Reshaping a minibinder against a UPF0033 domain

The surface this binder covers is a patch on a UPF0033 domain-containing protein from Alphaproteobacteria. A short loop bearing a cysteine and a proline lies beside helices that display leucines, arginines, an aspartate and a histidine.

Target sequence: MIRPKLTALTMIMTADVELNLTGMKCPLPVLKARRQINQMAPRSVLKVTADDPAAPLDFEHFCHTGGHDLLSSTEQAGTFTFHIAKSPN

Starting binder, a helical design of 72 residues: SNNDIILSREQRLAVVAGFRRMFRGFGLLDRFADVLDLVERNIEEETYEDFETMRSIFEMHGREHAKAAAAQ

Predicted structure:
């Protein structure tokens, strides 16, 4: 394979489920994310996009209190992207 | 017992009223008034799914603002 990097780049941070929660204000993005993650297998990954300025703090708190692992938290042009690994328990 | 921690509709509305007073005291009501109105309506119509998660988030915001105020 002479160009595997493009495939790897498109999957640098893969997720089992993706939620677009832009347009929603605190606490709604976390409520939707919790509902989804409760239906997911342990250690599986949820990707969330949101644009409420409260989202980074809200998802940090959510992951801490729920025992989930906040794998990444990035921002581009006022839109935040989170990858959350569901608690192993 | 766990059954004793299930809040009635009236108790949930009282908790939301408490958050409204807290956010007003921090000067944050402009940020939270619309979502508090939505939460109250959903509680009255029994359509809100996850009261405890909302409560936890709002309590966290209260703690963060209190901490920021004390640091000044």
């Amino acid at each position: 394979m002479i160009r595997p990097k493009l495939t790897a780049l498109t999957m640098i941070m893969t997720a089992d489920v993706e939620l677009n929660l832009t347009g929603m204000k605190c606490p709604l993005p976390v409520l939707k994310a919790r509902r989804q993650i409760n239906q997911m297998a342990p250690r599986s990954v949820l990707k969330v996009t949101a644009d409420d300025p409260a989202a980074p703090l809200d998802f940090e708190h959510f992951c801490h209190t729920g025992g989930h692992d906040l794998l990444s938290s990035t921002e581009q042009a006022g839109t935040f992207t989170f990858h959350i690994a569901k608690s192993p328990n | 017992s766990n059954n004793d921690i299930i809040l009635s509709r009236e108790q949930r509305l009282a908790v939301v009223a408490g958050f409204r007073r807290m956010f007003r005291g921090f000067g944050l009501l402009d940020r939270f008034a619309d979502v508090l109105d939505l939460v109250e309506r959903n509680i009255e119509e029994e359509t809100y799914e996850d009261f405890e998660t909302m409560r936890s988030i709002f309590e966290m915001h209260g703690r963060e603002h209190a901490k920021a105020a004390a640091a000044q």

All structures and binding effects here are computed from modelled interfaces, and none is measured. Each mutant is made from the reference, the best design so far, and compared with it. Substitutions are always in the binder.

Q: Binder Leu38 grazes target Leu28, Asp50 forms a salt bridge with target Arg34, and Ile57 rests on target Pro27, Val30, Asp58 and His61. True or false: with p.Leu38Ile, p.Asp50Gln and p.Ile57Arg, predicted binding falls below the reference's.

A: True, and by a long way. No reliable pose emerges. Removing a paired charge and pushing arginine into a partly nonpolar site are both plausible costs.

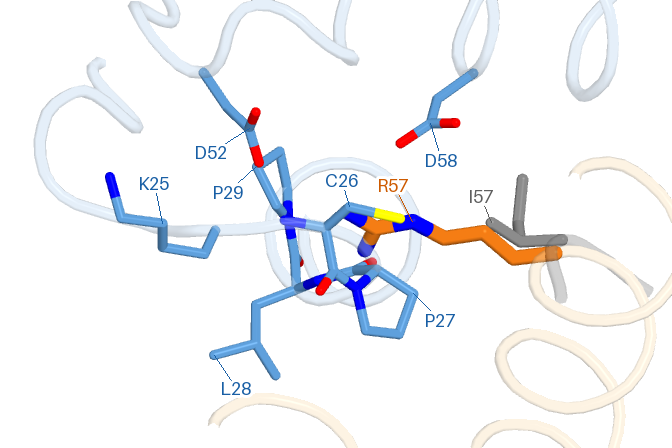
The p.Ile57Arg mutant is laid onto the earlier pose near target Pro27, Leu28 and Asp58, with the old side chain gray, the new one orange and target residues blue. The close-ups each come from a single predicted structure, whose polar contacts are dashed; only those that persist from model to model count as bonds in the text.

Q: Binder Arg31 brushes target Ala54, Phe32 lies against target Cys26, and Glu64 against target Leu57. Do p.Arg31Phe, p.Phe32Tyr and p.Glu64Met undermine the reference's predicted binding?

A: Yes, they undermine it. Met64 keeps the leucine contact, but Phe31 and Tyr32 have no lasting partner. Binder Leu38 settles on target Leu28 while Ile57 leaves target Asp58. Losing the Cys26 contact may contribute.

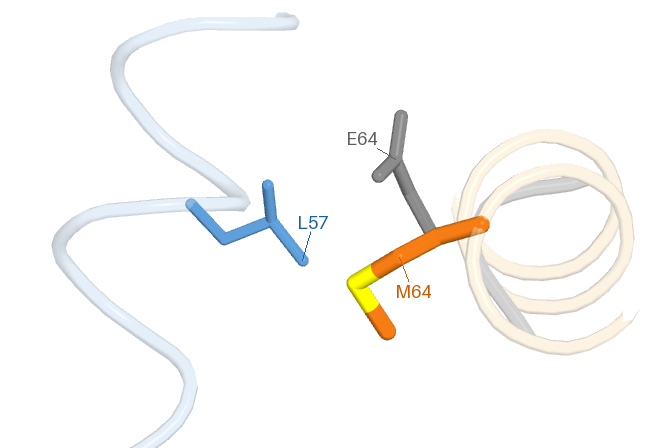
Binder p.Glu64Met is shown with target Leu57.

Q: Binder Arg31 skims target Ala54, Glu49 has no regular partner, and Phe58 covers target Pro27. Do p.Arg31Ser, p.Glu49Pro and p.Phe58Ala compromise predicted recognition?

A: Yes, severely, leaving no dependable pose. Alanine removes an aromatic ring and proline can disrupt a helix, so either could be responsible.

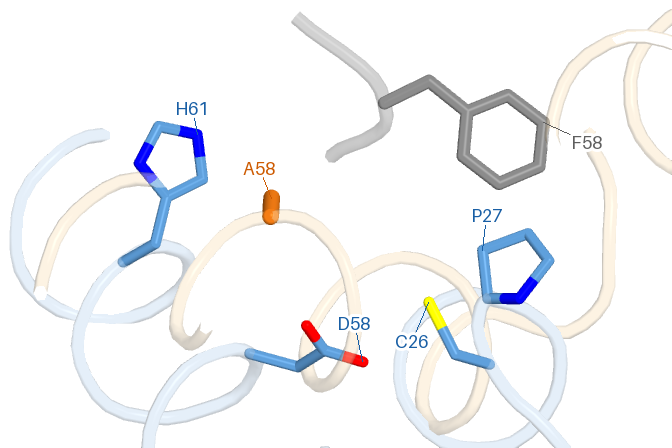
The p.Phe58Ala mutant is laid onto the earlier pose near target Cys26 and Pro27.

Q: Binder His61 hydrogen-bonds to target Asp58. How does p.His61Tyr affect the computed thermodynamic favourability of binding?

A: It goes down. Tyr61 keeps the hydrogen bond and adds packing against target Cys26, Leu57 and Asp58. Binder Val35 and Leu38 gain contacts too, though Glu64 loses target Leu57. The contacts don't explain the decline, and a busier interface need not be a better one.

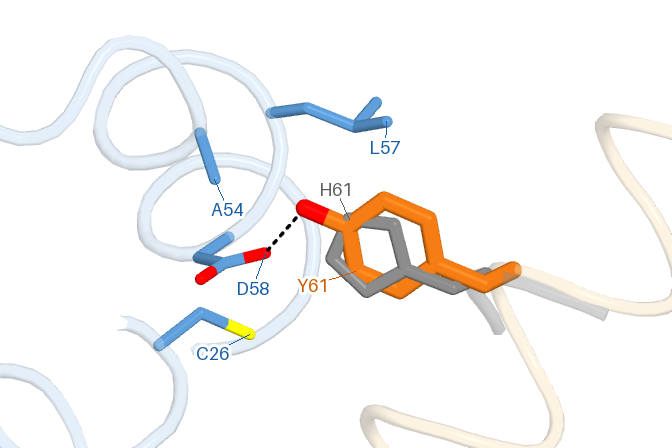
Binder p.His61Tyr is shown with target Cys26, Ala54, Leu57 and Asp58.

Q: Binder Asp50 pairs with target Arg34, while Met54 and Phe58 flank target Pro27. True or false: with p.Asp50Ser, p.Met54Tyr and p.Phe58Tyr, the binder is predicted to bind less well.

A: True, much less well, and its placement is uncertain. Serine cannot form the salt bridge, and the tyrosines may crowd the proline.

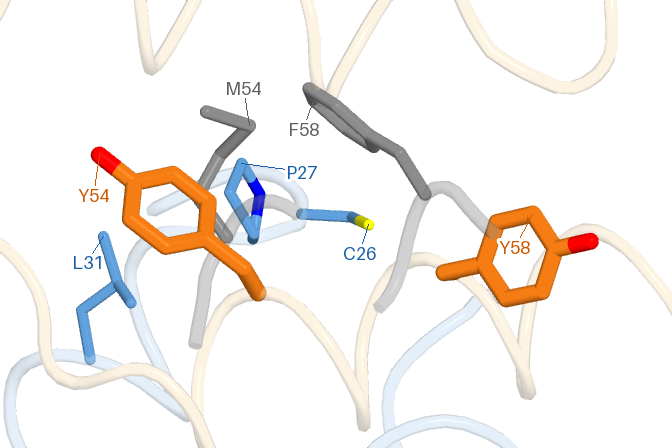
The mutant carrying p.Phe58Tyr and p.Met54Tyr is laid onto the earlier pose near target Cys26, Pro27 and Leu31.

Q: Besides binder Asp50's bridge to target Arg34, Ser56 hydrogen-bonds to target His61, and Met60 lies across target Leu57 and His61. Do p.Asp50Trp, p.Ser56Asn and p.Met60His undermine the modelled binding?

A: Yes, badly. No convincing complex forms. The mutant drops a charge and alters two neighbours of the target histidine, so the blame can't be divided.

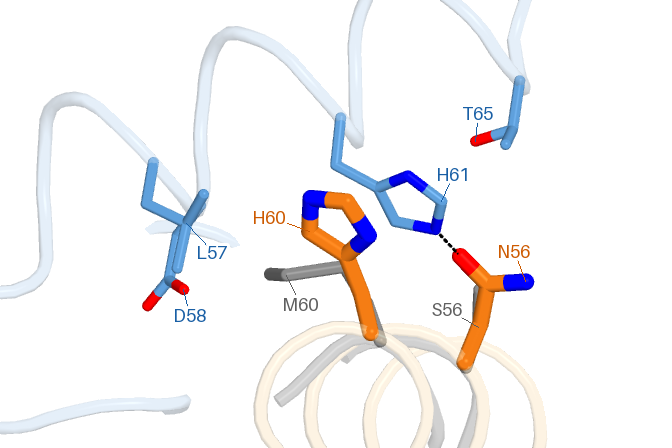
Binder p.Met60His and p.Ser56Asn are shown with target Leu57, Asp58, His61 and Thr65.

Q: Binder Tyr48 and Glu49 make no consistent contact, and His61 bonds to target Asp58. Is predicted recognition compromised by p.Tyr48Arg, p.Glu49Asn and p.His61Asp?

A: Yes, heavily, with no trustworthy pose. Asp61 would face another aspartate, and the other substitutions add net positive charge near the target's arginines. Repulsion is a reasonable guess.

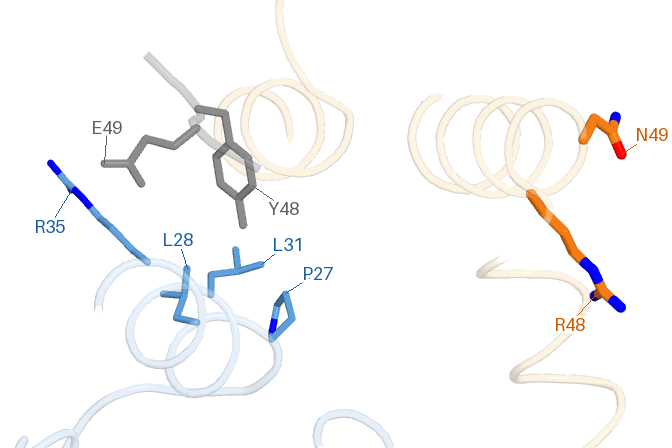
The mutant carrying p.Tyr48Arg and p.Glu49Asn is laid onto the earlier pose near target Leu28, Leu31 and Arg35.

Q: Binder Leu38 just reaches target Leu28, Ser56 bonds to target His61, and Arg63 grazes that histidine. What do p.Leu38Ile, p.Ser56Thr and p.Arg63Met do to the predicted favourability of binding?

A: It goes down. Thr56 only brushes the histidine, and Ile38 and Met63 lack steady partners. Binder Asp50 trades packing on target Arg34 for a bridge to Arg35, and Met60 reaches target Asp58. The lost serine hydrogen bonds may outweigh those gains.

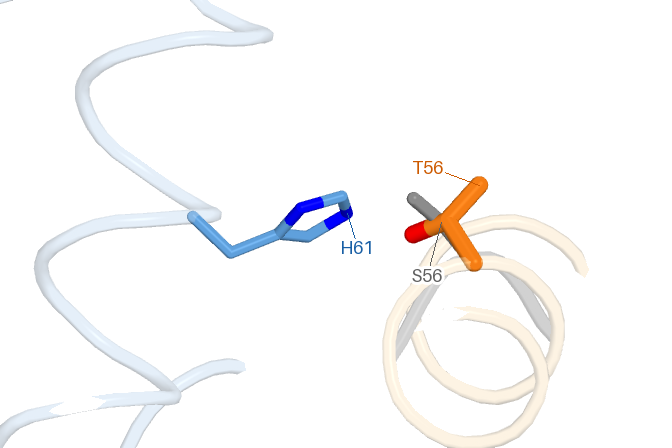
Binder p.Ser56Thr is shown with target His61.

Q: Binder Phe58 sits against target Pro27. True or false: with p.Phe58Lys alone, predicted binding weakens.

A: True, it weakens greatly, and no clear pose remains. Aromatic rings pack well against proline, and a flexible, charged lysine is probably a poor stand-in.

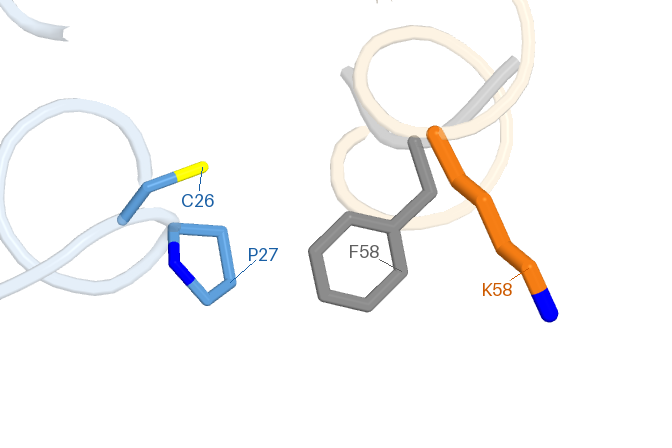
Binder p.Phe58Lys is shown with target Cys26 and Pro27.

Q: Does p.Phe58Gln, an uncharged replacement for that same ring over target Pro27, undermine the reference's predicted binding?

A: Yes, by a wide margin, again without a credible pose. Charge alone therefore can't be the problem. The site seems to need phenylalanine's shape and nonpolar surface.

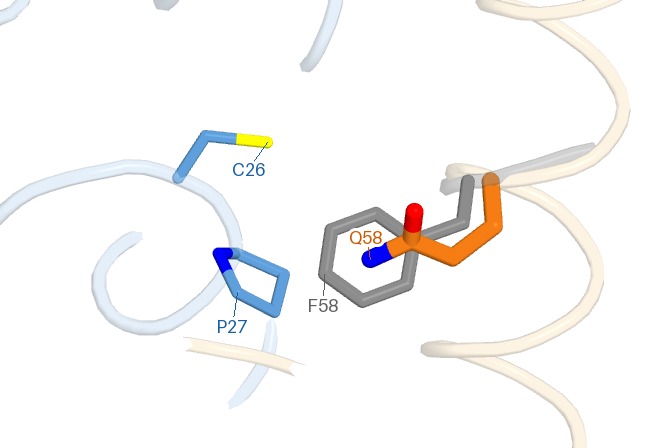
Binder p.Phe58Gln is shown with target Cys26 and Pro27.

Q: Binder Phe26, in the first helix, has no stable contact with the target. Does p.Phe26Met compromise predicted recognition?

A: No, predicted recognition improves, and this mutant becomes the reference. Met26 has no target partner either. However, binder Arg31 gains a salt bridge with target Asp52, and Asp50 gains one with target Arg35 while losing its packing on Arg34. The effect looks indirect, perhaps through how the binder's helices settle together.

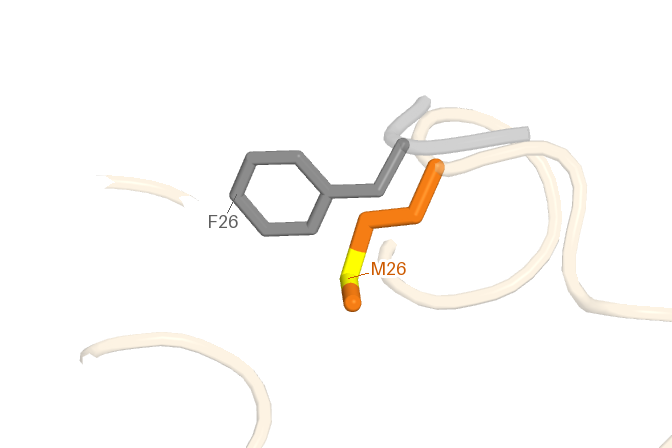
Binder p.Phe26Met is shown, with no target residue close enough to draw.

Q: Binder Arg31 now pairs with target Asp52, Phe32 meets target Cys26, and Met60 spans target Leu57 and His61. How does computed favourability respond to p.Arg31Asn, p.Phe32Ile and p.Met60Leu?

A: It drops sharply. Leu60 keeps both partners, but Asn31 merely grazes target Lys25 and Ile32 hardly reaches Cys26. Binder His61 picks up that cysteine, while Ser56 loses its backbone hydrogen bond to target His61 and Ile57 its packing there. The grip apparently loosens on both sides of the patch.

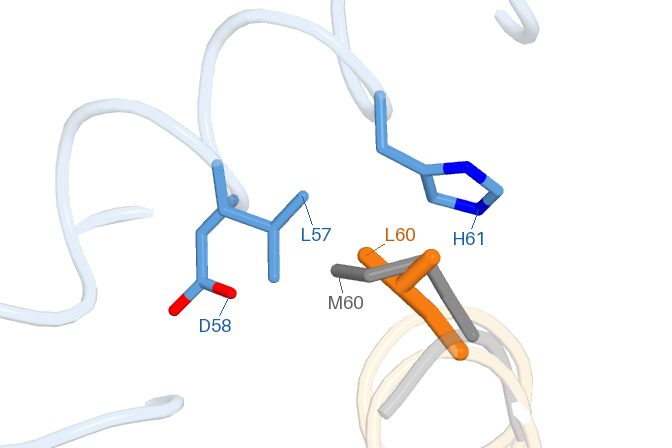
Binder p.Met60Leu is shown with target Leu57, Asp58 and His61.

Q: Binder Arg31 bridges to target Asp52, Thr53 touches target Leu31 and hydrogen-bonds to Arg34, and Phe58 covers target Cys26 and Pro27. True or false: p.Arg31Tyr, p.Thr53Gln and p.Phe58Val leave predicted binding weaker.

A: True, far weaker. Gln53 spreads over target Val30, Leu31, Arg34 and Phe62, but Tyr31 only skims target Asp52 and Ala54, and Val58 loses touch. Binder Val35 gains target Cys26, while Ile57 loses target Asp58 and His61. Given the single substitutions at 58, the missing ring is a likely cause.

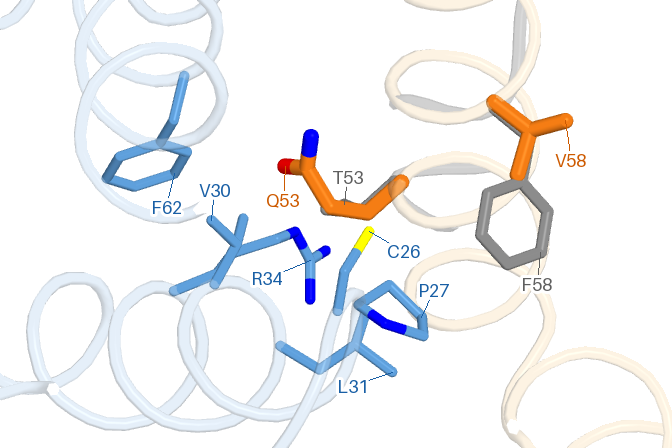
Binder p.Thr53Gln and p.Phe58Val are shown with target Cys26, Pro27, Val30, Leu31, Arg34 and Phe62.

Q: Binder Phe58 caps target Cys26 and Pro27, Met60 contacts target Leu57 and His61, and Glu64 brushes that leucine. Do p.Phe58Val, p.Met60Gln and p.Glu64Trp undermine the modelled binding?

A: Yes, drastically, and no pose is secure. Valine is nonpolar but probably too short to replace the ring, although the other substitutions may add to the loss.

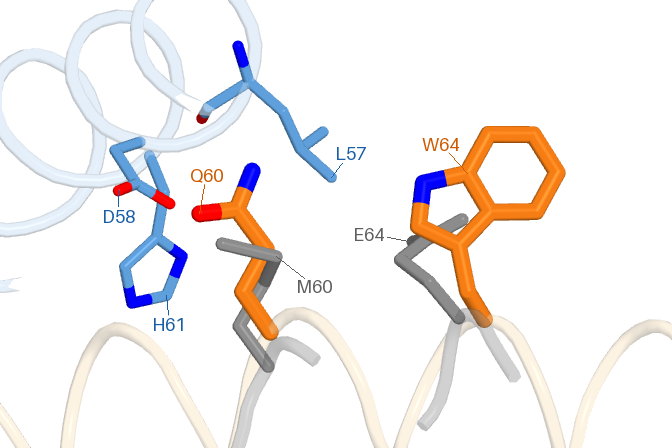
The mutant carrying p.Met60Gln and p.Glu64Trp is laid onto the earlier pose near target Leu57, Asp58 and His61.

Q: Binder Glu10, in the first helix, has no regular target partner. Does p.Glu10Lys compromise predicted recognition?

A: Yes, strongly. Lys10 has no partner either, and the only new contact is binder Tyr48 against target Leu31. The contacts offer no explanation for so large a loss.

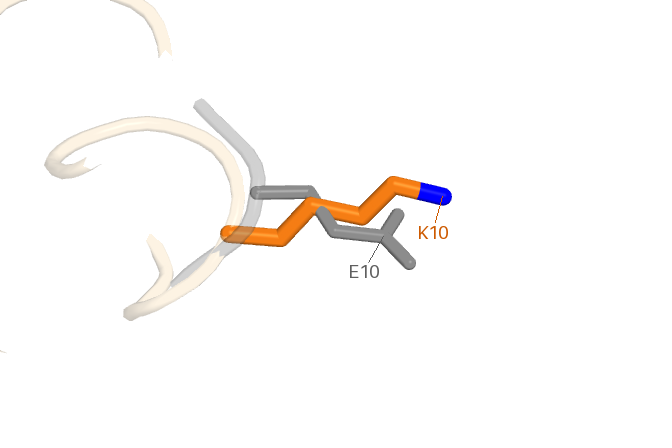
Binder p.Glu10Lys is shown, with no target residue near enough to draw.

Q: Binder Glu10, loop residue Glu46 and third-helix His65 all lack steady target contacts. How is the predicted favourability of binding affected by p.Glu10Lys, p.Glu46Tyr and p.His65Lys together?

A: It goes up, and all three join Met26 in the new reference. Neither lysine engages the target, but Tyr46 lies against target Leu31. Binder Asp50 also reaches that leucine and Glu45 gains a backbone hydrogen bond with target Arg35, while Arg31 loses its bridge to target Asp52. Covering the leucine is an attractive explanation, but Tyr46 is never tested apart from Lys65.

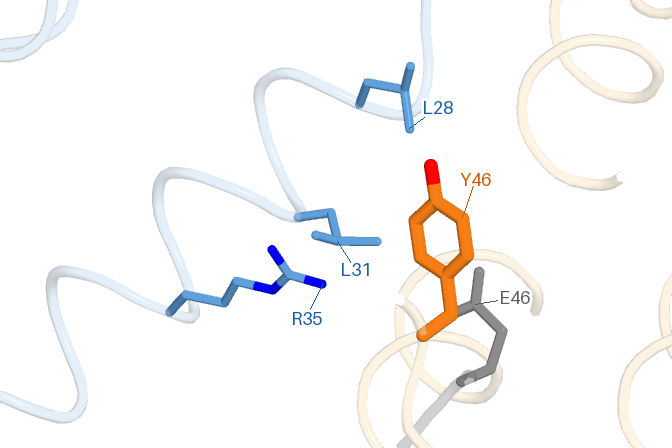
Binder p.Glu46Tyr is shown with target Leu28, Leu31 and Arg35.

Q: Binder Tyr46 rests on target Leu31, while Arg12 and Lys65 have no steady partners. True or false: with p.Arg12Lys, p.Tyr46Glu and p.Lys65His, predicted binding falls short of the reference's.

A: True, far short. Glu46 leaves the leucine, and the recent Glu45 and Asp50 contacts vanish, though binder Leu38 gains target Leu28. This supports a role for Tyr46, Lys65 or both, with Lys12 as a confounder.

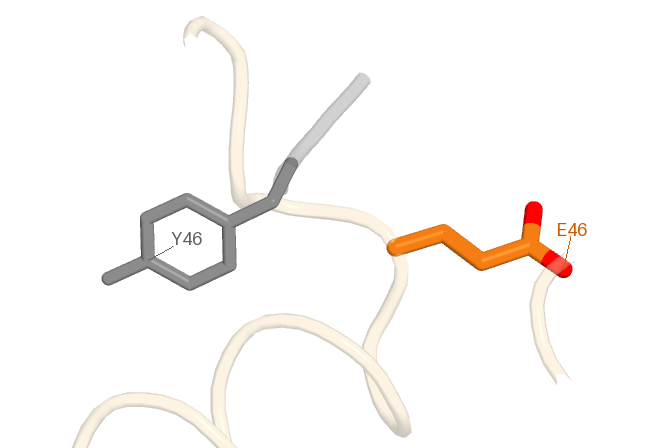
For p.Tyr46Glu, the old binder is laid onto the new pose, with no target residue close enough to draw.

Q: Binder Thr53 touches target Val30 and Arg34 and hydrogen-bonds to the arginine. Does p.Thr53Gln undermine what the reference is predicted to do well?

A: No, it roughly keeps pace, and the reference stays. Gln53 gives up the hydrogen bond but contacts target Val30, Leu31, Arg34 and Phe62. The wider packing may offset the lost bond.

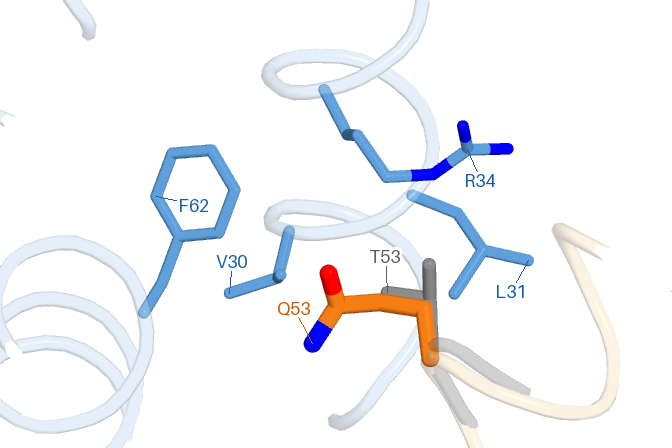
Binder p.Thr53Gln is shown with target Val30, Leu31, Arg34 and Phe62.

The best design overall carries p.Glu10Lys, p.Phe26Met, p.Glu46Tyr and p.His65Lys. Its predicted binding is far better than the starting binder's, and its interface is modelled with confidence.

Final binder: SNNDIILSRKQRLAVVAGFRRMFRGMGLLDRFADVLDLVERNIEEYTYEDFETMRSIFEMHGREKAKAAAAQ

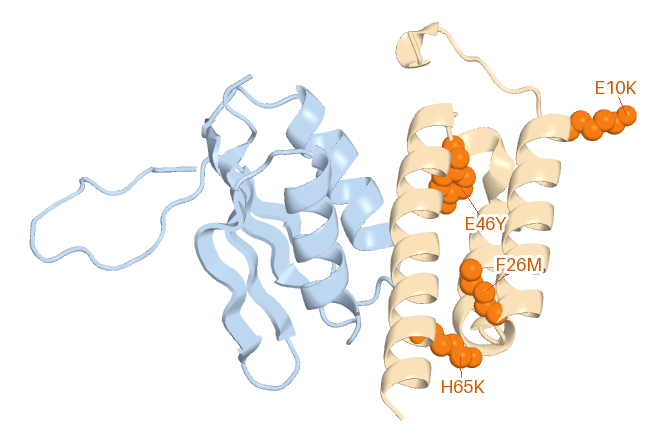
The whole final complex has the target in pale blue and the binder in pale orange, with side chains that differ from the start as orange spheres.

The predictions favor a nonpolar centre around target Cys26 and Pro27, supplied by binder Phe32, Val35, Met54, Ile57 and Phe58. The evidence is clearest for Phe58, where lysine and glutamine each cause large predicted losses and every mutant carrying alanine, valine or tyrosine also fares poorly.

On one side, the favored design meets target Arg34 and Arg35 with acidic binder residues, Glu49 and Asp50, and covers target Leu31 with Tyr46. Position 53 accepts threonine or glutamine. On the other side, small, polar binder Ser56 bonds to target His61, Met60 lies over target Leu57, and binder His61 bonds to target Asp58, where tyrosine does less well. Many of these preferences rest on combined substitutions and remain tentative.

Away from the interface, the predictions favor Met26, while Lys10 appears acceptable only alongside Tyr46 and Lys65. They argue against removing the Phe58 ring, giving up the Asp50 charge, placing an acid opposite target Asp58, or adding bulk simply to make more contacts.